The target was the HTH domain-containing protein from a Candidatus Bathyarchaeota archaeon.

Target sequence: MYILRLSDLEKYILRTLSSSDKPLTCIEIARKLGIDGRKIAGKLRALKRLNYVIESDKKYSITHRGRDALLDL

Starting antibody Fv, numbered sequentially along each chain: VH: EVQLVESGGGLVQPGGSLRLSCAASGFTISTREMHWVRQAPGKGLEWVASIHPSVGITSYADSVKGRFTISADTSKNTAYLQMNSLRAEDTAVYYCARLQLDDDTDTFVLEYWGQGTLVTVSS VL: DIQMTQSPSSLSASVGDRVTITCRASQSSSNSLAWYQQKPGKAPKLLIYSADKLQSGVPSRFSGSRSGTDFTLTISSLQPEDFATYYCQQYNILRFSATFGQGTKVEIK

The predicted pose of the binder on its target:
């Protein structure tokens, strides 16, 4: 059985997007957080699969479901 | 090598002000969450404030809200703690610390600490 | 807010003793729990991160464990250099903040 829990880094990314006044690209998130872009890309794919973020024009923003997930921390 | 050096501590009267500095080397603070943690003489550790310069977010302990302001000057690679309306209970050694992501566990920890600077608030 | 209740506040032990220190979180939270050692006049030193992972350079006699909201630091065979004060700490992702336990002073018997 695979346990589907957000890692602390995934929560950190969601919180960063929640605090942003605009959608951000993967590169912008990686640069803001000083974290390897490949790791950020992998986490964004996971968050997108869960519908916690949406991607439009290579930019990511948090969804209503993503904000609810932060509250369940 | 990551190093954090606090300075600016000293003796100040109640109601006074003091600004602490945390000079960073071996990394760029703009992308790092920086924290101030204090320790009153003979007492435990107490978290005070944090800043993430690139994200633009600050946070404060309830005991210091409205009196202390954390800031960063990325051109000088230095974080600051402006302390106003100082009280006797603010007497402590003030440490700065850097939040670190552990790549293996994807968890966060305050791994790097400075040596501390002493603030004494006394008549 | 997450409160960390650490116990005991102090203990006396002899070299070779097994020492156990506990921290209880007021609610379930992230895995970002750490244990620090602090000697007089020094900054805290990281021993354990992620509840049970040993920091590089820390002797294997130190270990951490978790059961629900209860976290434990164990020193399997106390050494003279282990007389110090120990703190648990949890990082709160939502609030960009940290919370420390009250500390446990380990003294020579």

All structures and binding outcomes here were predicted by computation, and none came from an assay.

## Design 1: H:V55R/H:F108L/L:I93F

The H:V55R/H:F108L/L:I93F variant was predicted to bind far less strongly than the starting design (H: and L: mark the antibody's heavy and light chains; unprefixed residues are the target's). H:Arg55, like the valine, only grazed the target. H:Leu108 and L:Phe93 gained backbone hydrogen bonds to Asp8 and Arg15, respectively, but gave up packing against Leu9 and Tyr12. H:Ser54 also lost its bond to Lys32. The new bonds apparently did not offset these losses.

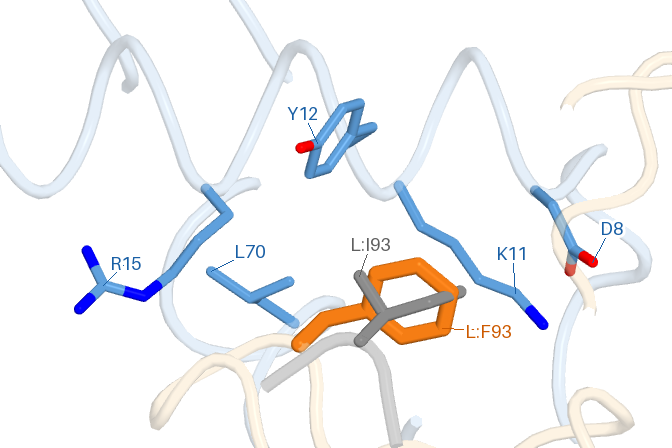
L:I93F near Asp8, Lys11, Tyr12 and Arg15, with the old side chain gray, the new one orange and target residues blue. Only one of the repeated predictions is pictured each time, with dashes for its possible hydrogen bonds; some don't hold up in repeat predictions, and the text doesn't count them.

## Design 2: H:F108P/L:Y91Q/L:I93D

With H:F108P/L:Y91Q/L:I93D, predicted binding fell sharply, and the complex could not be modelled reliably. H:Phe108 and L:Ile93 had both rested against Asp8 and Tyr12, which L:Tyr91 only skimmed. Removing hydrophobic surface and placing a carboxylate near Asp8 may both have hurt.

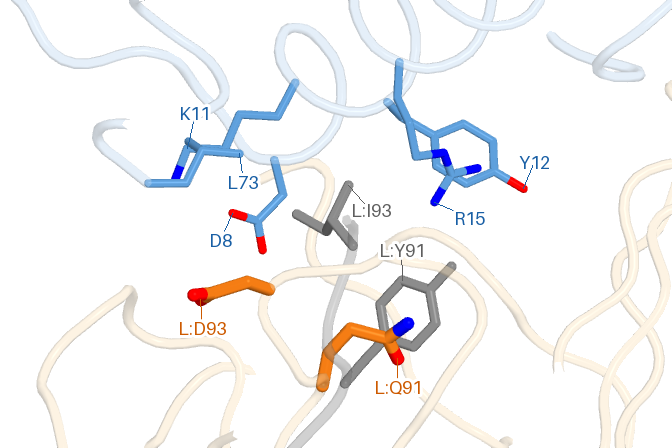
L:I93D/L:Y91Q laid onto the earlier pose, near Asp8, Lys11, Tyr12 and Arg15.

## Design 3: H:E33W

H:E33W was computed to underperform the best design so far by a wide margin, with no dependable binding geometry. H:Glu33, in CDR-H1, had hydrogen-bonded to Tyr12. A bulky indole cannot accept that bond as a carboxylate does, and may have crowded the site.

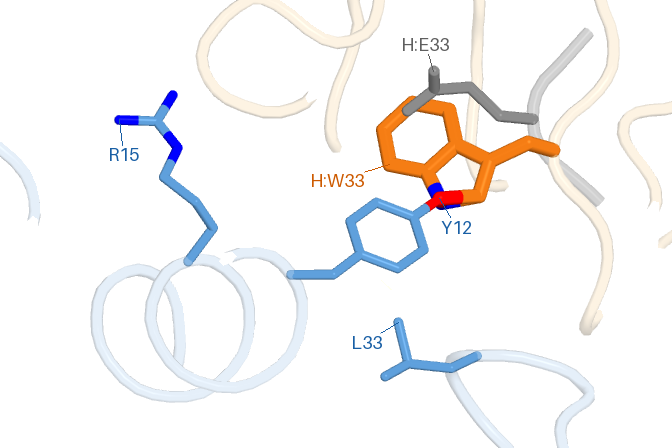
H:E33W beside Tyr12, Arg15 and Leu33.

## Design 4: H:E33D/H:D103L

The H:E33D/H:D103L variant was expected to bind much less strongly, and its placement was uncertain. Aspartate kept the charge of H:Glu33 but may have been too short to reach Tyr12. The accompanying loss of H:Asp103, which had met Lys39, prevented a firm attribution.

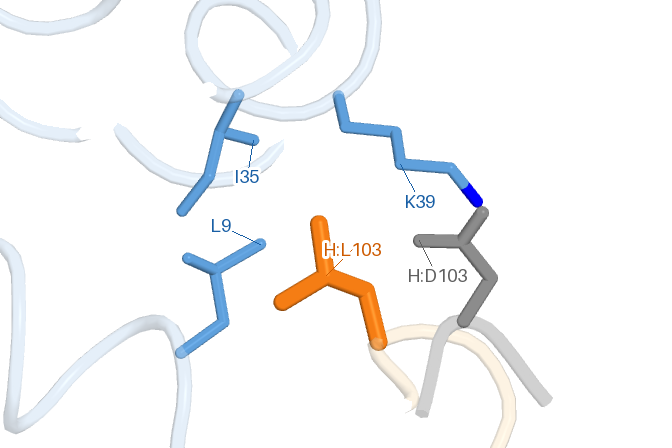
H:D103L beside Leu9, Ile35 and Lys39.

## Design 5: H:T31Y/L:I93W

With H:T31Y/L:I93W, predicted binding was roughly preserved. H:Tyr31 leaned on Arg31 instead of Gly34. L:Trp93 kept Lys11 but traded Asp8 and Tyr12 for Arg15, Leu70 and Leu73. H:His52 gained a bond to the Lys32 backbone, while L:Leu94 left Leu73. Gains and losses seemingly balanced, and the starting design was retained.

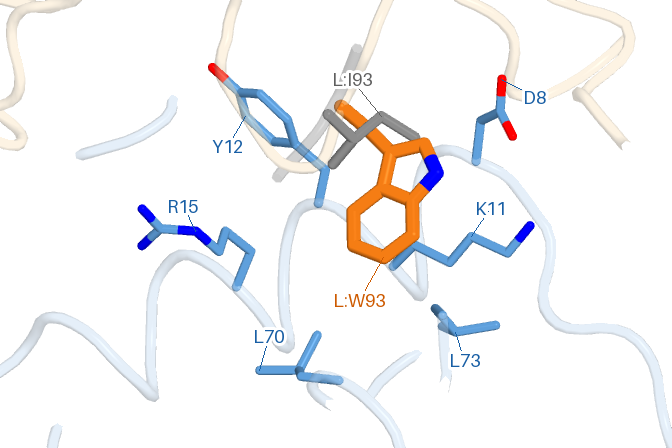
L:I93W among Asp8, Lys11, Tyr12, Arg15, Leu70 and Leu73.

## Design 6: H:L101I/H:D106W

In the models, H:L101I/H:D106W fell far short of the best design so far. H:Ile101 kept Ile35 but shifted from Leu9 to Tyr12. H:Asp106, in CDR-H3, had formed salt bridges with Lys39 and Lys43 and a backbone-to-backbone hydrogen bond with Leu9. Tryptophan offered only packing, probably a poor exchange beside these positive charges.

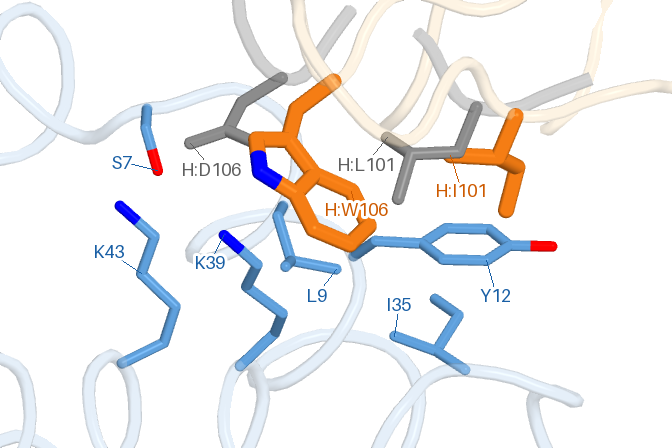
H:L101I/H:D106W near Leu9, Tyr12, Ile35, Lys39 and Lys43.

## Design 7: H:R32L/L:S32Q

The H:R32L/L:S32Q variant was predicted to bind less strongly. L:Gln32 preserved the serine's hydrogen bond to Asp8, but H:Leu32, lacking a side-chain donor, lost the arginine's bond to the Gly34 backbone. Despite new packing around Tyr12 and Ile35, H:Asp106 separated from Lys43 and H:Phe108 from Leu9.

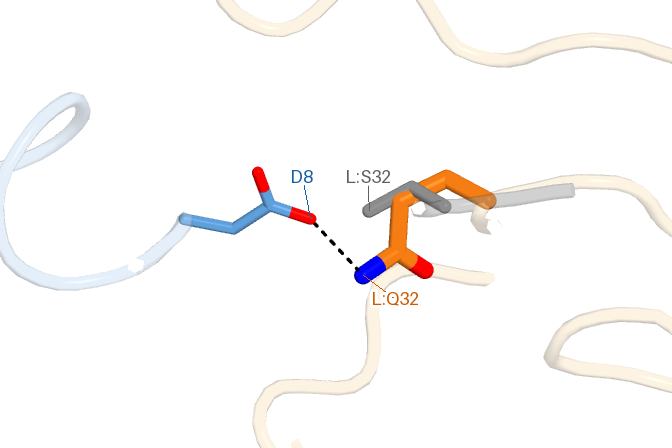
L:S32Q beside Asp8.

## Design 8: H:I57V/H:F108R/L:L94K

With H:I57V/H:F108R/L:L94K, computed binding was greatly diminished, and no trustworthy arrangement emerged. H:Ile57 had touched Ser19, H:Phe108 had covered Leu9 and Tyr12, and L:Leu94 had met Leu70 and Leu73. Positive charges at the latter two positions probably suited those greasy surfaces poorly.

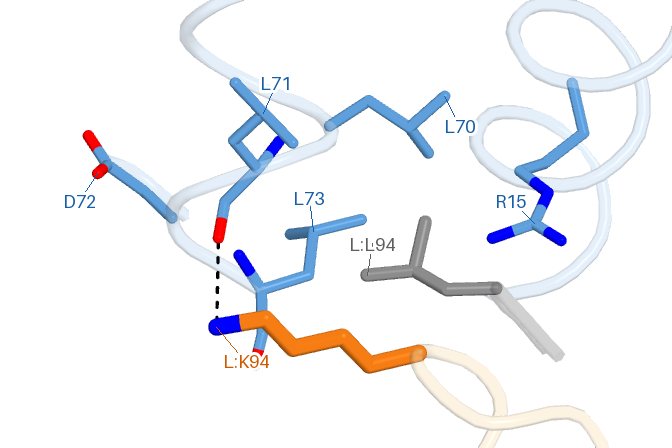
L:L94K near Arg15, Leu70 and Leu73.

## Design 9: L:I93K

L:I93K was predicted to perform far below the best design so far, and could not be positioned with confidence. The CDR-L3 isoleucine had nestled against Asp8, Lys11 and Tyr12. Lysine might have paired with Asp8, but lost hydrophobic packing and repulsion from Lys11 and Arg15 plausibly mattered more.

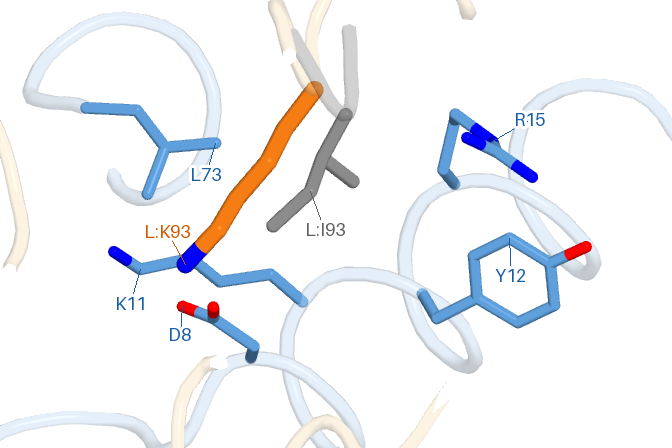
L:I93K laid onto the earlier pose, near Asp8, Lys11, Tyr12 and Arg15.

## Design 10: H:F108M

The H:F108M variant appeared in the models to bind less strongly. Like leucine earlier, methionine kept Asp8 and Tyr12 and added a backbone bond to Asp8, but lost Leu9. L:Leu94 also slipped off Leu73. This isolated mutation suggested that hydrophobicity alone was insufficient, and that the broad phenyl ring spanned the patch better.

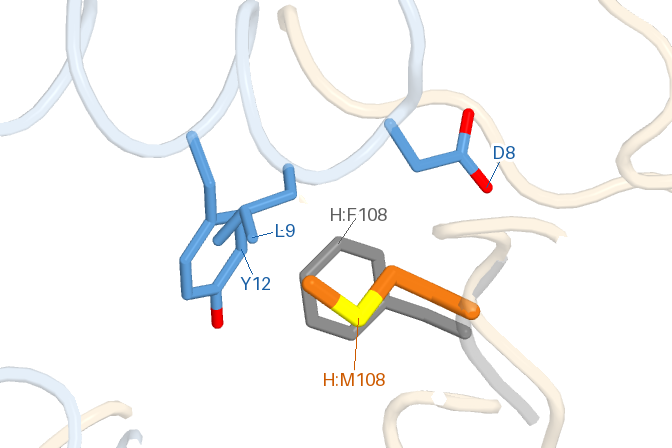
H:F108M beside Asp8, Leu9 and Tyr12.

## Design 11: H:H52L/H:L99F/L:S30T

With H:H52L/H:L99F/L:S30T, predicted binding dropped steeply. Before and after mutation, both heavy-chain positions merely brushed Tyr12, and the light-chain position brushed Asp8. Faint contacts with Lys32 and Lys11 disappeared, too little to explain so large a fall.

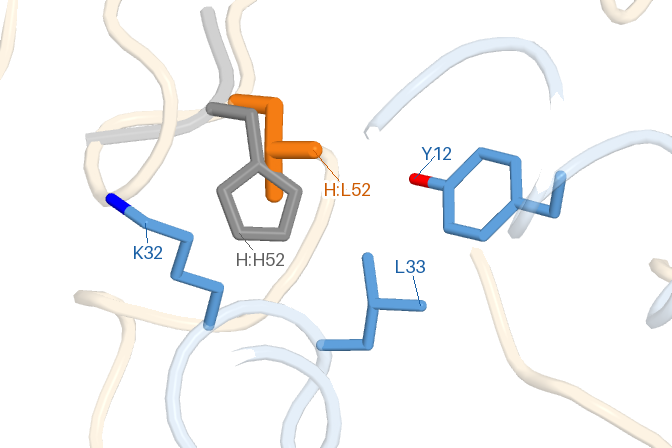
H:H52L near Tyr12, Lys32 and Leu33.

## Design 12: L:S29P

L:S29P was computed to outperform the starting design and became the best design so far. Both serine and proline lay only marginally against Arg5, so direct contacts did not explain the gain. Proline restricts backbone motion and may have steadied CDR-L1.

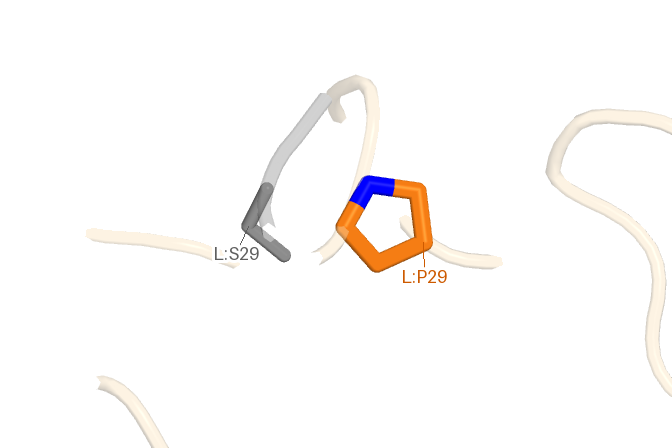
L:S29P, with no target residue close enough to be drawn.

## Design 13: H:D103S/L:I93V/L:F96W

The H:D103S/L:I93V/L:F96W variant was predicted to bind more strongly than the best design so far, and was carried forward. H:Ser103 packed less against Lys39 but kept the backbone bond to it, which needs no acidic side chain. L:Val93 still met Asp8, Lys11 and Tyr12, and L:Trp96 lay against Arg15 as phenylalanine had. Backbone bonds from L:Ile93 to Arg15 and L:Ser32 to Asp8, present in the preceding design, disappeared. The contacts left the improvement unexplained.

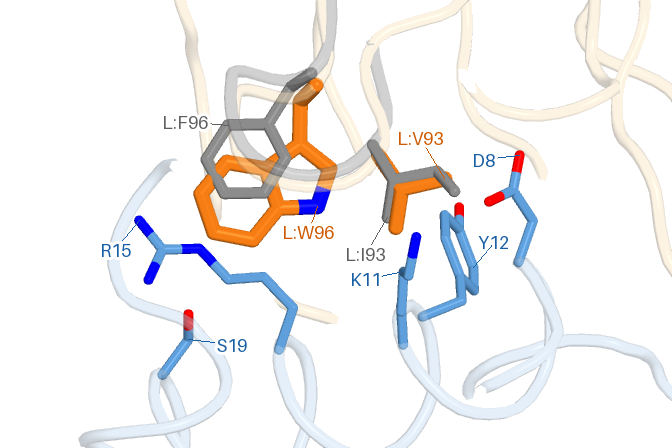
L:I93V/L:F96W near Asp8, Lys11, Tyr12, Arg15 and Ser19.

## Design 14: L:L94V/L:W96P

With L:L94V/L:W96P, predicted binding was enhanced, and both mutations were kept. L:Val94 retained Leu70 while losing a backbone bond to Arg15, and L:Pro96 still touched Arg15. That arginine now formed a salt bridge with H:Glu33 and rested against H:Ile57, while H:Ser54 gained a bond to the Lys32 backbone. The smaller side chains may together have let Arg15 settle toward the heavy chain.

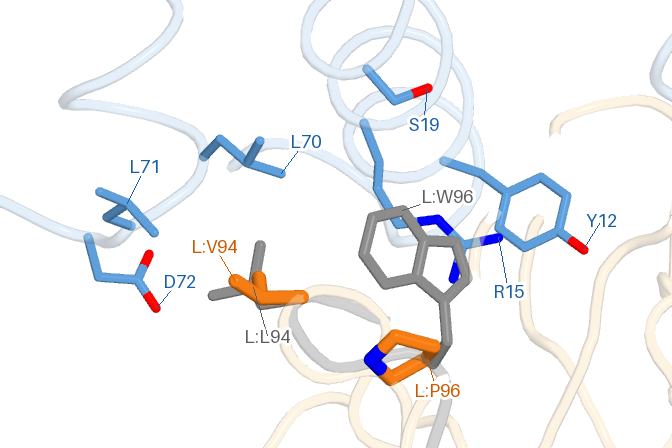
L:L94V/L:W96P near Tyr12, Arg15, Ser19 and Leu70.

## Design 15: H:F108K/L:Y91S/L:P96T

H:F108K/L:Y91S/L:P96T was expected to trail the best design so far badly, and yielded no reliable complex. By then L:Tyr91 hydrogen-bonded to Arg15, alongside L:Pro96. The mutations disturbed both these partners and replaced the ring over Leu9 and Tyr12 with a charge, so no single cause could be identified.

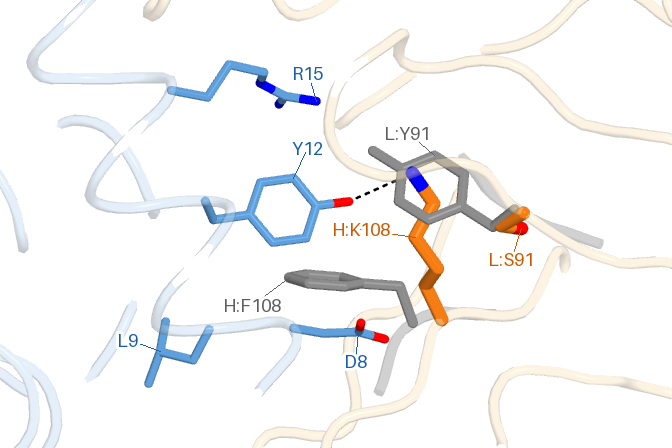
H:F108K/L:Y91S near Asp8, Leu9, Tyr12 and Arg15.

## Design 16: H:V55L

The H:V55L variant was modelled as binding less strongly. The CDR-H2 valine had sat against Thr16, and leucine reached Lys32 as well. However, H:Ser54 lost its packing and backbone bond with Lys32, and L:Tyr91 lost its bond to Arg15. The longer side chain seemingly displaced a useful neighbor.

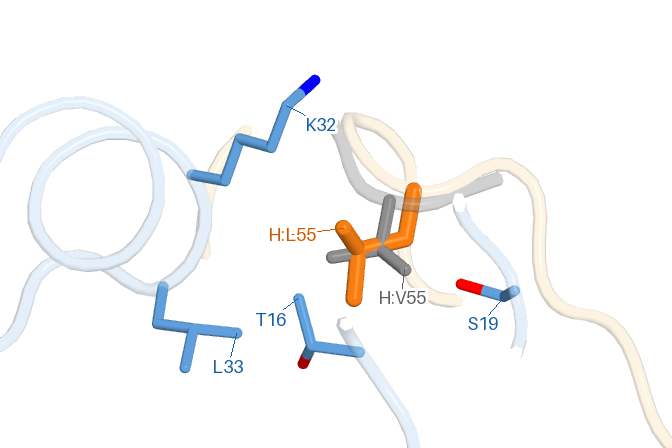
H:V55L near Thr16, Ser19, Lys32 and Leu33.

## Design 17: H:I57Y/H:D106F/L:Y91Q

With H:I57Y/H:D106F/L:Y91Q, computed binding was much diminished. H:Phe106 kept the Leu9 contacts and touched Lys39 and Lys43, but could form no salt bridges. H:Tyr57 lost Ser19, L:Gln91 lost the Arg15 bond, and H:Ser103 lost its bond to Lys39. Packing also shifted from Leu9 and Tyr12 toward Lys11 and Leu73, apparently without compensating.

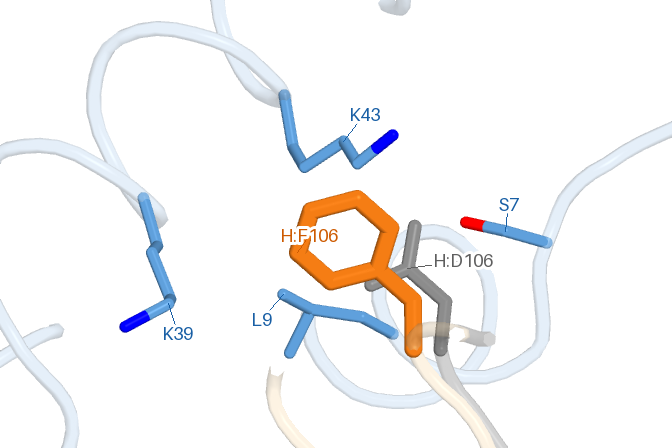
H:D106F near Ser7, Leu9, Lys39 and Lys43.

## Design 18: H:T31N/H:D106N/L:Y91H

H:T31N/H:D106N/L:Y91H was predicted to underperform the best design so far. H:Asn31 added a bond to the Arg31 backbone, but L:His91 lost Arg15 and L:Val93 left Tyr12. H:Asn106 hydrogen-bonded to Lys39 while losing the salt bridges and the Leu9 backbone bond. Asparagine resembles aspartate in shape, so the missing charge probably contributed.

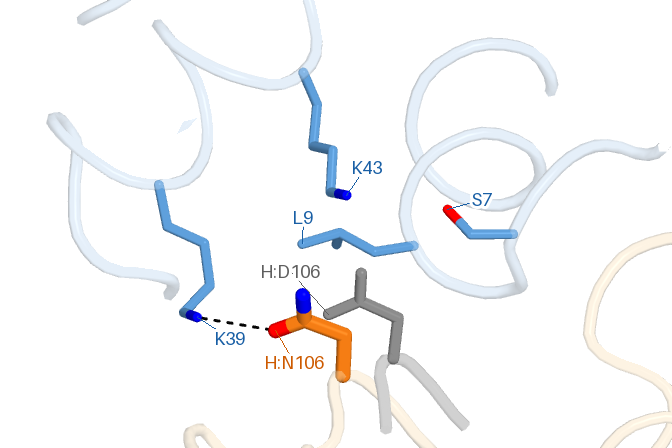
H:D106N near Ser7, Leu9, Lys39 and Lys43.

## The final design

Design 14 was the best overall, combining H:D103S/L:S29P/L:I93V/L:L94V/L:F96P. It was predicted to bind far better than the start, with a confidently modelled interface.

Final sequence: VH: EVQLVESGGGLVQPGGSLRLSCAASGFTISTREMHWVRQAPGKGLEWVASIHPSVGITSYADSVKGRFTISADTSKNTAYLQMNSLRAEDTAVYYCARLQLDSDTDTFVLEYWGQGTLVTVSS VL: DIQMTQSPSSLSASVGDRVTITCRASQSPSNSLAWYQQKPGKAPKLLIYSADKLQSGVPSRFSGSRSGTDFTLTISSLQPEDFATYYCQQYNVVRPSATFGQGTKVEIK

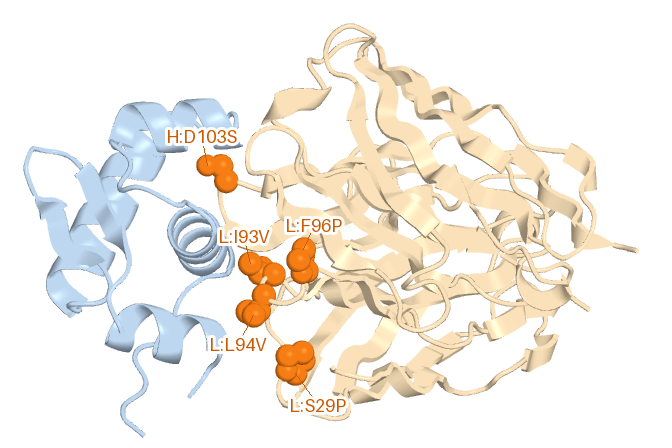
The whole final complex, with the target pale blue, the binder pale orange and side chains that differ from the start as orange spheres.

## What the target wanted

Along the target helix bearing Asp8, Leu9 and Tyr12, the predictions favored hydrophobic cover: aromatic H:Phe108, supported by H:Leu99, H:Leu101 and L:Val93. Small hydroxyl side chains, L:Ser30 and L:Ser32, bonded to Asp8.

Around the basic residues, they favored acids. H:Glu33 engaged both Tyr12 and Arg15, and H:Asp106 paired with Lys39 and Lys43, although it was never mutated alone. Further hydrogen bonds ran from L:Tyr91 to Arg15, H:Arg32 to Gly34 and H:Ser54 to Lys32. Compact residues suited the surroundings, with H:Val55 at Thr16, L:Val94 at Leu70 and L:Pro96 at Arg15, and proline helped at L:29.

The predictions argued against charges at H:108, L:93 and L:94, against replacing either key acid, and against extra length at H:55, most clearly where a mutation was tried alone. Added contacts seldom helped when they came at the cost of established ones.